# Substitutions in a minibinder against MobC

The target is the plasmid mobilization relaxosome protein MobC from Gammaproteobacteria.

Target sequence: MEKKNNMLRVRFSDTEWERLQQLSKSAEMSMSELVRNHLNKVRVRNRTDEKKRVAMLNRINANLNMIARWVNTHKEAASAIEVVSHLIAIEQEIREISE

Starting binder sequence: DIEALAEVLDELEKAIKKMKEELEEDEDDDDDDGDELEKTLKKQAKQVEKNYKKLKKILKEIMKKAQ

The two are predicted to dock like this:
Amino acid sequence: MEKKNNMLRVRFSDTEWERLQQLSKSAEMSMSELVRNHLNKVRVRNRTDEKKRVAMLNRINANLNMIARWVNTHKEAASAIEVVSHLIAIEQEIREISE
Amino acid sequence: DIEALAEVLDELEKAIKKMKEELEEDEDDDDDDGDELEKTLKKQAKQVEKNYKKLKKILKEIMKKAQ
Repeated sequence: MEKKNNMLRVRFSDTEWERLQQLSKSAEMSMSELVRNHLNKVRVRNRTDEKKRVAMLNRINANLNMIARWVNTHKEAASAIEVVSHLIAIEQEIREISE
Repeated sequence: DIEALAEVLDELEKAIKKMKEELEEDEDDDDDDGDELEKTLKKQAKQVEKNYKKLKKILKEIMKKAQ
């Protein structure tokens, strides 16, 4: 077992406190263990990264609409190679959002 | 070329599903502090899937005629 050498003081509302107590009983874990366990699951959000994701999604949506209009206009004459190339770029952008 | 298109559509669909799952993890949280940016992200991710389905339908009709 790792040593717990650091102390943190936290205030809870009455509702939060009751919820923590219920979770402690249900999980058969101390309240301290619950807090530490939850930290392992926490994702740190960065406002700047979220704004970048919004901008990326806006671009992705515009590109998908542009491709759809192009294909709808040109039908069978639309270049499959060009469409594939654009979709690959969109796929890569989407995967970057999910990292 | 039709095979390449089908492969890219499949990979794109997988990427969209993964993105939705990633963003929806926060949906069940009790963190309703009026985060407009998070609400916008989820809405736009849903719009991406919607636009992808439109495009997929158009492309599948064209591929069907090409065969």

All structures and outcomes here were predicted computationally, and none has been tested in an experiment.

## Helix 2 and the binder's N-terminus

Trial 1, A4M+N51D+I62D, was inferior by the score to the starting design. In helix 1, M4 packed against target V84, which alanine had only grazed. In helix 2, D51 kept the hydrogen bond to target N61, but D62 lost isoleucine's packing against target K75 and E76. Binder Q44, Q47 and V48 also lost contacts with target N61. Replacing a hydrophobic contact with a charge may have hurt, though no substitution was isolated.

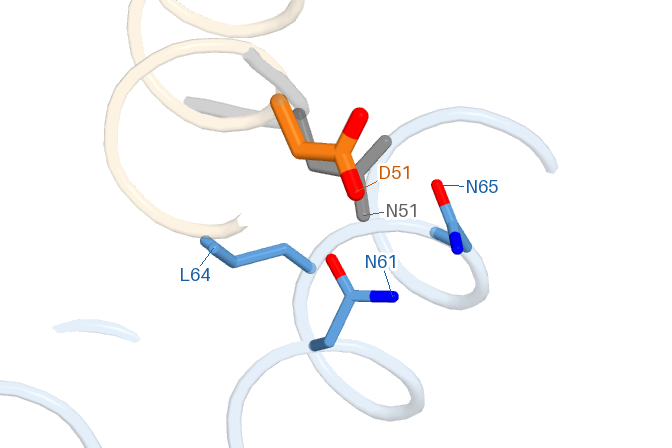
N51D beside target N61, L64 and N65, with the old side chain in gray, the new one in orange and target residues in blue. Dashes in these pictures mark polar contacts in a single prediction; only those that persist from model to model count as bonds in the text.

In trial 2, D1M left the score about level. Methionine at the binder's N-terminus settled against target A80 and I81, which aspartate had hardly reached. Extra packing at a potentially mobile chain end apparently added little.

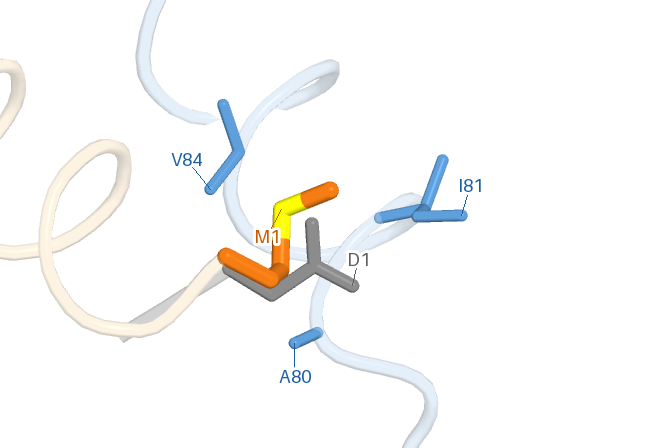
D1M with target A80, I81 and V84.

D35P, in trial 3, also made no real difference. Near the start of helix 2, D35 had formed a salt bridge with target R47 while lying close to the like charge of target E50. Proline did neither, so attraction and repulsion may have cancelled. The starting sequence remained the working design.

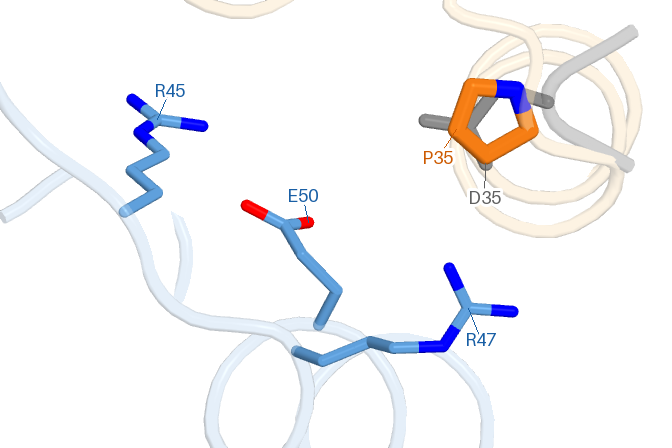
D35P with target R45, R47 and E50.

## Helix 1 and the target's C-terminal end

Trial 4 combined A15K+D35E+N51T and was far inferior by the score. The model could not place this binder reliably, leaving no new contacts to interpret. In helix 1, A15 had fitted against target I94 and R95, where a long, positive lysine could bring crowding and repulsion. Threonine might also have disrupted binder N51's hydrogen bond to target N61.

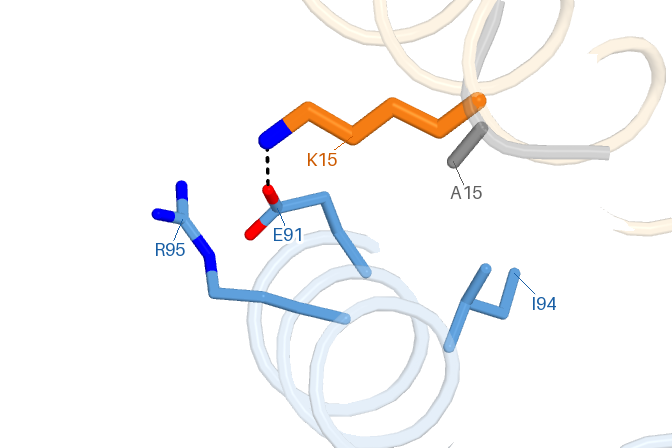
A15K with target E91, I94 and R95.

With E22R in trial 5, the binder was superior by the score and became the working design. Late in helix 1, glutamate had formed a salt bridge with target R43. Arginine put a like charge there instead, but kept the packing on target S98 and hydrogen-bonded to its backbone. Binder E11 also gained a backbone hydrogen bond with target R95. Positive charge may suit the target's acidic C-terminal end, although no contact with target E99 appeared.

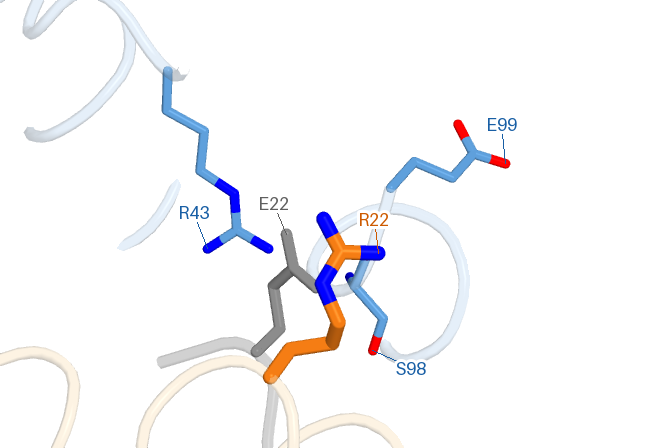
E22R with target R43, S98 and E99.

## Contacts along both helices

Trial 6 made L37H+E38D+Q44Y in helix 2, and the result was far inferior to the working design. H37 kept leucine's contact with target K51 but lost target E50, and the shorter D38 gave up a salt bridge to target R45. Y44 lay across target V54, L57 and N58 without glutamine's hydrogen bond to N58. The lost polar interactions may have outweighed the aromatic packing.

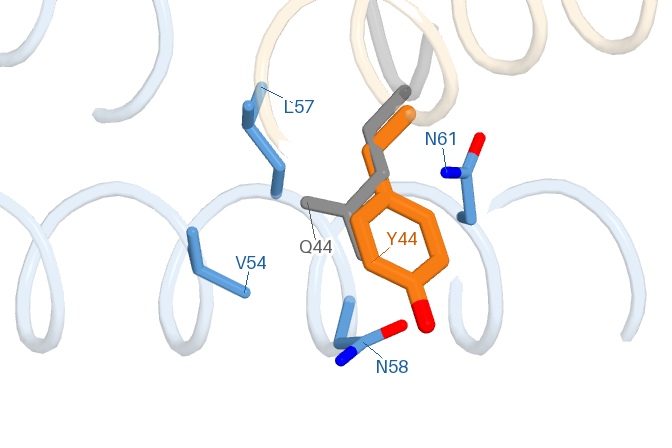
Q44Y with target V54, L57, N58 and N61.

The score hardly moved for L12M+R22K+L41Q in trial 7. In helix 1, M12 added target L87 to leucine's contacts with target I90 and E91, while K22 lost the hydrogen bond to target S98. In helix 2, Q41 still packed against target R53 and V54, reached target L57 and hydrogen-bonded to R53. This partly charged patch seemed to accept a polar side chain. None of these substitutions was kept.

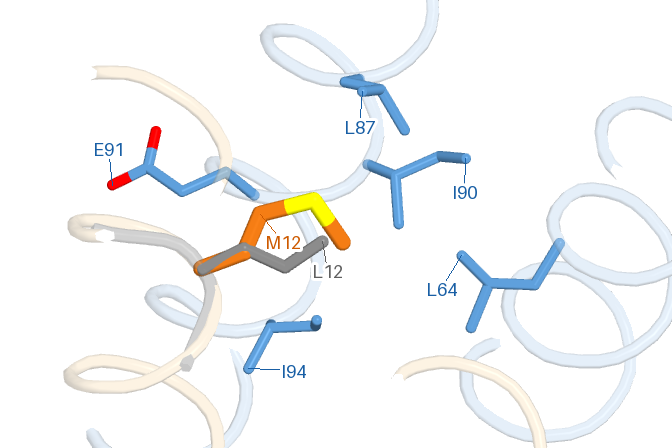
L12M with target L64, L87, I90, E91 and I94.

Trial 8, D1Y+D35W+I58S, came out inferior by the score. Y1 packed against target A80 and I81, and W35 found no lasting contact. Late in helix 2, I58 had covered target A68, V71 and N72, whereas the small, polar serine only brushed V71. Since positions 1 and 35 had tolerated other substitutions, that lost packing was the likeliest cause.

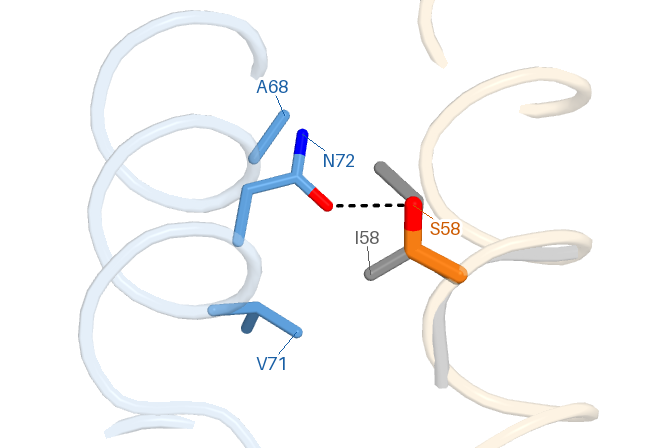
I58S with target A68, V71 and N72.

A4V+R22Q+V48R proved far inferior in trial 9, and no dependable binding arrangement was predicted. Binder A4 had only skimmed target V84, and glutamine removed the positive charge at position 22. In the middle of helix 2, V48 had sat against target I60. Forcing a large, charged arginine into that hydrophobic spot was a plausible cause, but was not tested alone.

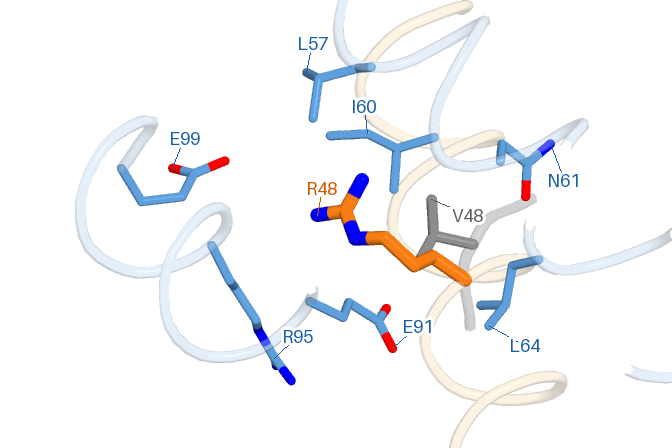
V48R with target L57, I60, N61, L64, E91, R95 and E99.

Trial 10 introduced V8I+G34L+Q44K, which was superior by the score and became the working design. In helix 1, I8 extended valine's packing on target L87 and I88 to target V84 and E91. At the start of helix 2, where glycine had made no stable contact, L34 lay against target R45, N46 and R47. K44 preserved glutamine's hydrogen bonds with target N58 and N61 while adding packing on N58. Broader packing with these bonds intact may explain the gain, which belongs to the set as a whole.

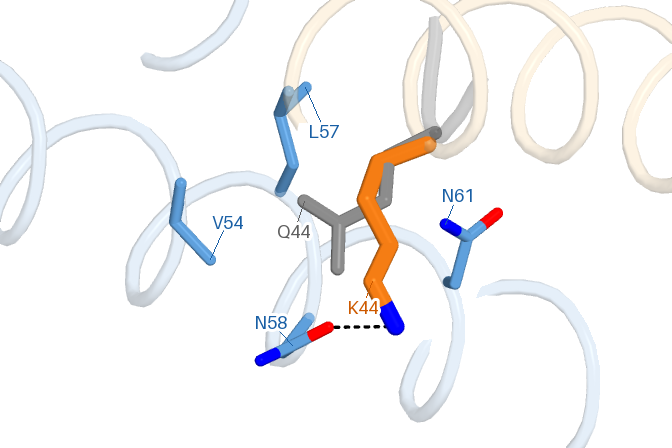
Q44K with target V54, L57, N58 and N61.

## The target's hydrophobic face and its charged borders

In trial 11, I8M+R22W+L55M was far inferior to the new working design. Binder M8 lost target V84. W22 packed against target R43, R53 and S98, but gave up arginine's charge and its hydrogen bond to S98. In helix 2, M55 shifted from target I67 and A68 to target L64, I67 and L87. Contacts remained plentiful, so they did not readily explain a drop this large.

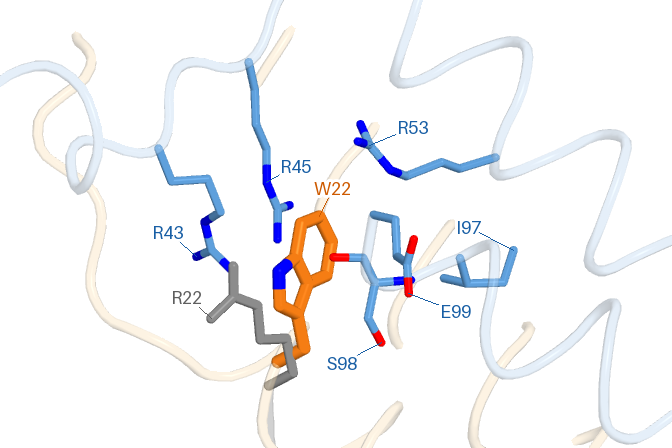
R22W with target R43, R45, R53, I97, S98 and E99.

Trial 12, M19W+T40A+L41K, was likewise far inferior, with the binder's position left uncertain. In helix 1, flexible M19 had nestled among target L57, I94 and I97, where a rigid tryptophan might not fit. In helix 2, alanine shortened a side chain resting on target V54, and lysine replaced a leucine beside the positive target R53. Any of these could have contributed.

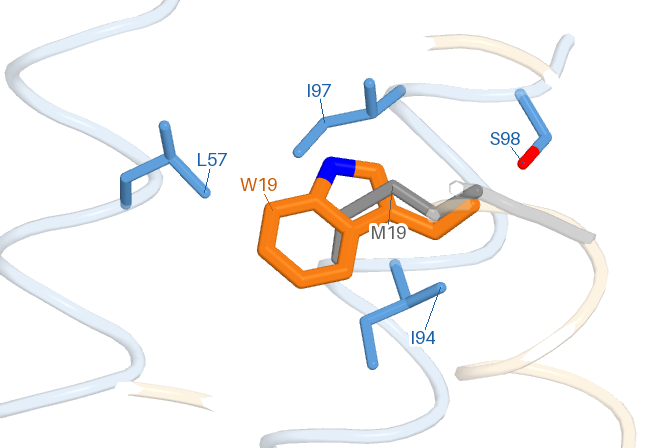
M19W with target L57, I94, I97 and S98.

E11R+L12M+L41S scored on a par with the working design in trial 13 and was set aside. In helix 1, R11 formed a salt bridge with target E91 in place of glutamate's bridge to target R95, and M12 again reached target L87. Binder S41 exchanged packing on target R53 and V54 for a hydrogen bond to target E50, further suggesting that leucine was dispensable there.

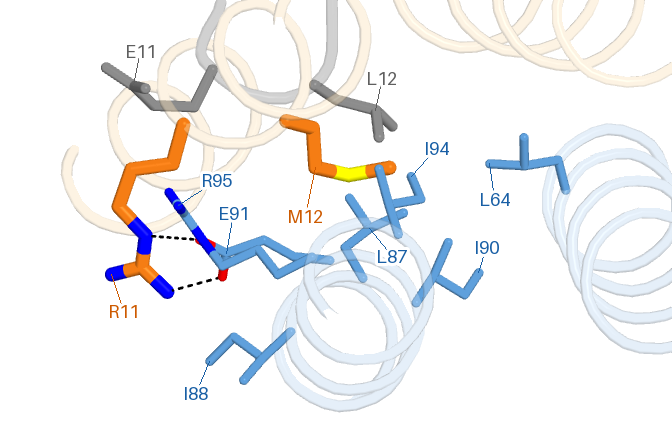
L12M and E11R with target L64, L87, I88, I90, E91, I94 and R95.

Trial 14 tested R22K alone and was neither superior nor inferior by the score. Lysine still packed against target S98, without arginine's hydrogen bond or its close approach to target R43. That bond therefore seemed unnecessary, and a long, positive side chain may have been what mattered. Arginine stayed.

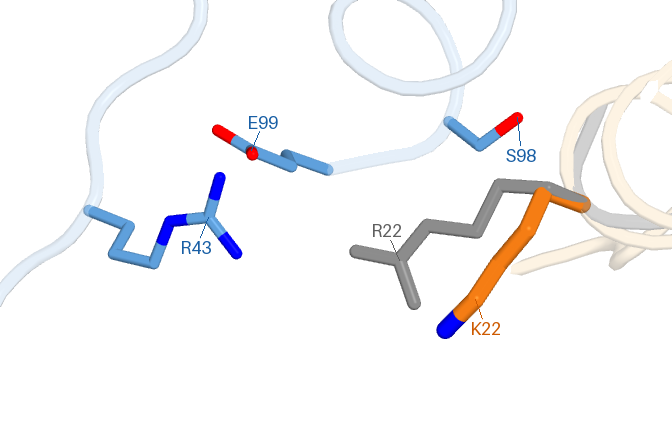
R22K with target R43, S98 and E99.

For I16Y+L34F+L55T in trial 15, the outcome was far inferior by the score. Binder F34 kept leucine's contacts and added target E50. However, Y16 in helix 1 largely lost isoleucine's hold on target I94, and T55 in helix 2 left target I67 and A68 to pack against target L64 and hydrogen-bond to its backbone. Weaker hydrophobic packing on both helices probably outweighed the additions.

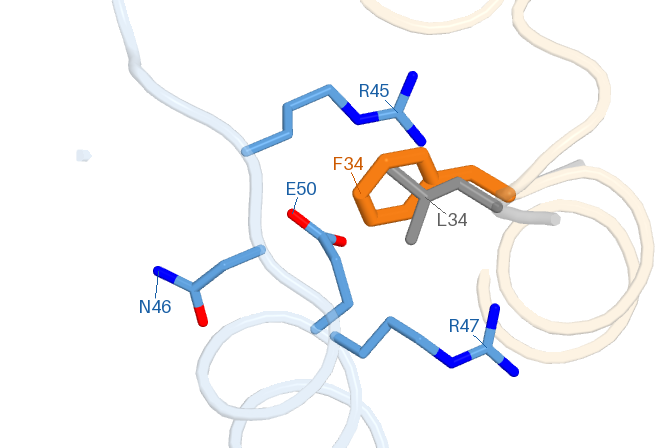
L34F with target R45, N46, R47 and E50.

E11R by itself, in trial 16, left the score essentially unchanged and was not adopted. Glutamate had paired with target R95 while sitting near the like charge of target E91, and arginine paired with E91 instead. With both charges on offer, the target apparently accepted either partner.

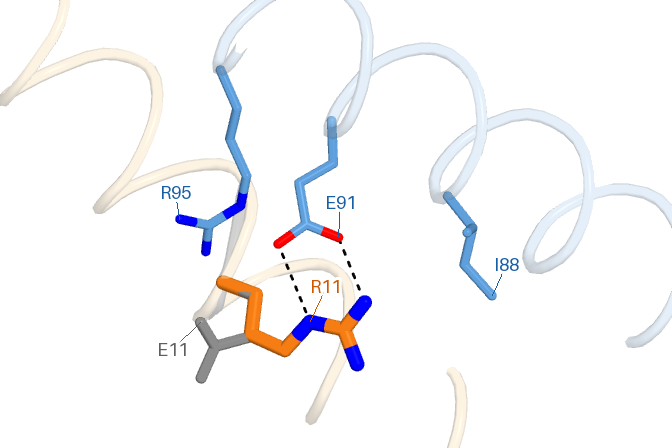
E11R with target I88, E91 and R95.

## The binder's loop and helix 2

Trial 17, D30S+L59A+K65N, gave a design far inferior by the score. In the loop between the helices, S30 lost aspartate's salt bridge to target R45. Late in helix 2, A59 no longer reached target V71 and V83, and N65 dropped a marginal contact with target E76. The lost salt bridge and the uncovered hydrophobic patch were both credible causes.

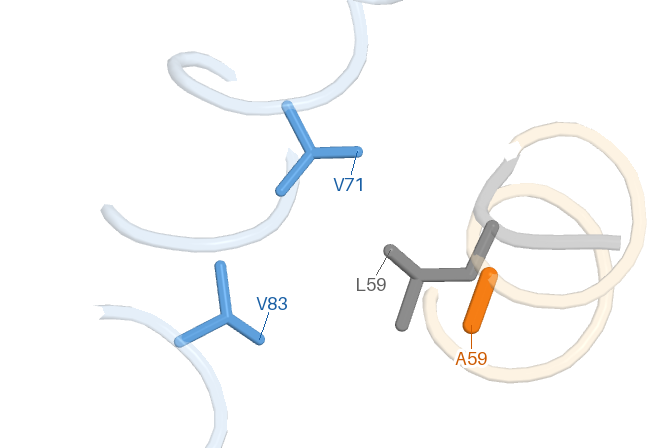
L59A with target V71 and V83.

In trial 18, L5N+L41F+V48A was far inferior and yielded no trustworthy model of the complex. Asparagine replaced a helix 1 leucine that had covered target V84, and alanine shrank the valine facing target I60, both plausibly costing hydrophobic packing. Binder position 41 had tolerated polar residues, but phenylalanine's bulk might have crowded target R53 and V54.

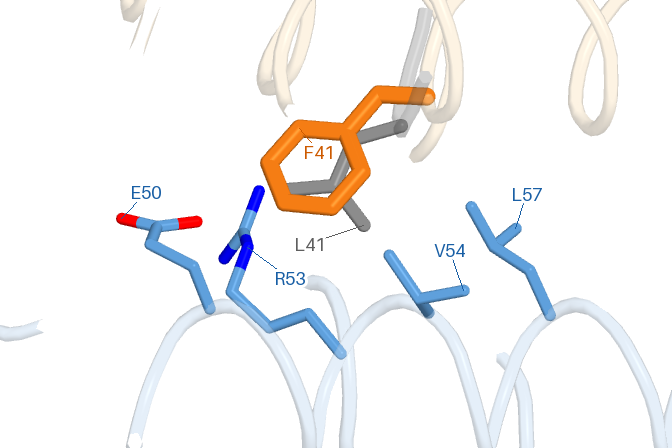
L41F with target E50, R53, V54 and L57.

## What MobC wants from a binder

The best design came from trial 10 and carried V8I+E22R+G34L+Q44K. It was far superior to the start by the score, with a confidently predicted interface.

Final binder sequence: DIEALAEILDELEKAIKKMKERLEEDEDDDDDDLDELEKTLKKKAKQVEKNYKKLKKILKEIMKKAQ

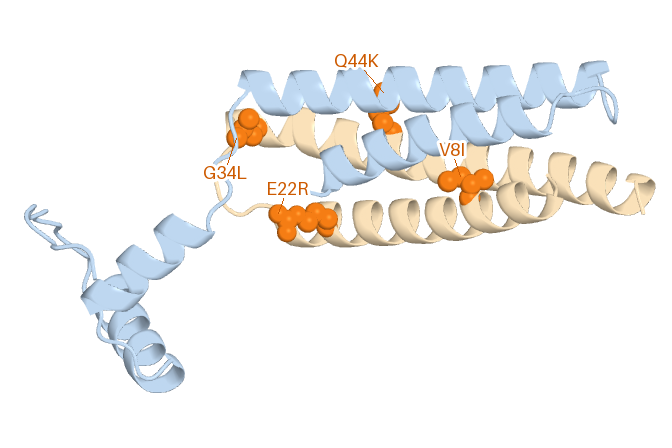
The whole final complex, with the target in pale blue, the binder in pale orange and side chains that differ from the start as orange spheres.

The predictions favored well-fitted aliphatic side chains along both helices. On helix 1, binder L5, I8, L12, I16 and M19 covered the target strip from V84 to I97, with a small A15 against target I94. On helix 2, binder V48, L55, I58 and L59 covered target I60, I67, A68, V71 and V83, with I62 at the edge and L34 against target residues 45 to 47.

Among polar contacts, the predictions favored hydrogen bonding from binder K44 and N51 to target N58 and N61, acidic residues at binder 30 and 38 facing target R45, and arginine or lysine at binder 22 beside target S98. Binder positions 1, 11, 12, 35 and 41 tolerated some variation without benefit.

The predictions argued against shrinking the hydrophobic residues or making them polar, placing long charged residues at binder 15 or 48, and putting large aromatics at binder 16, 19, 22 or 44. These warnings all came from combined substitutions, so each is tentative for any single position.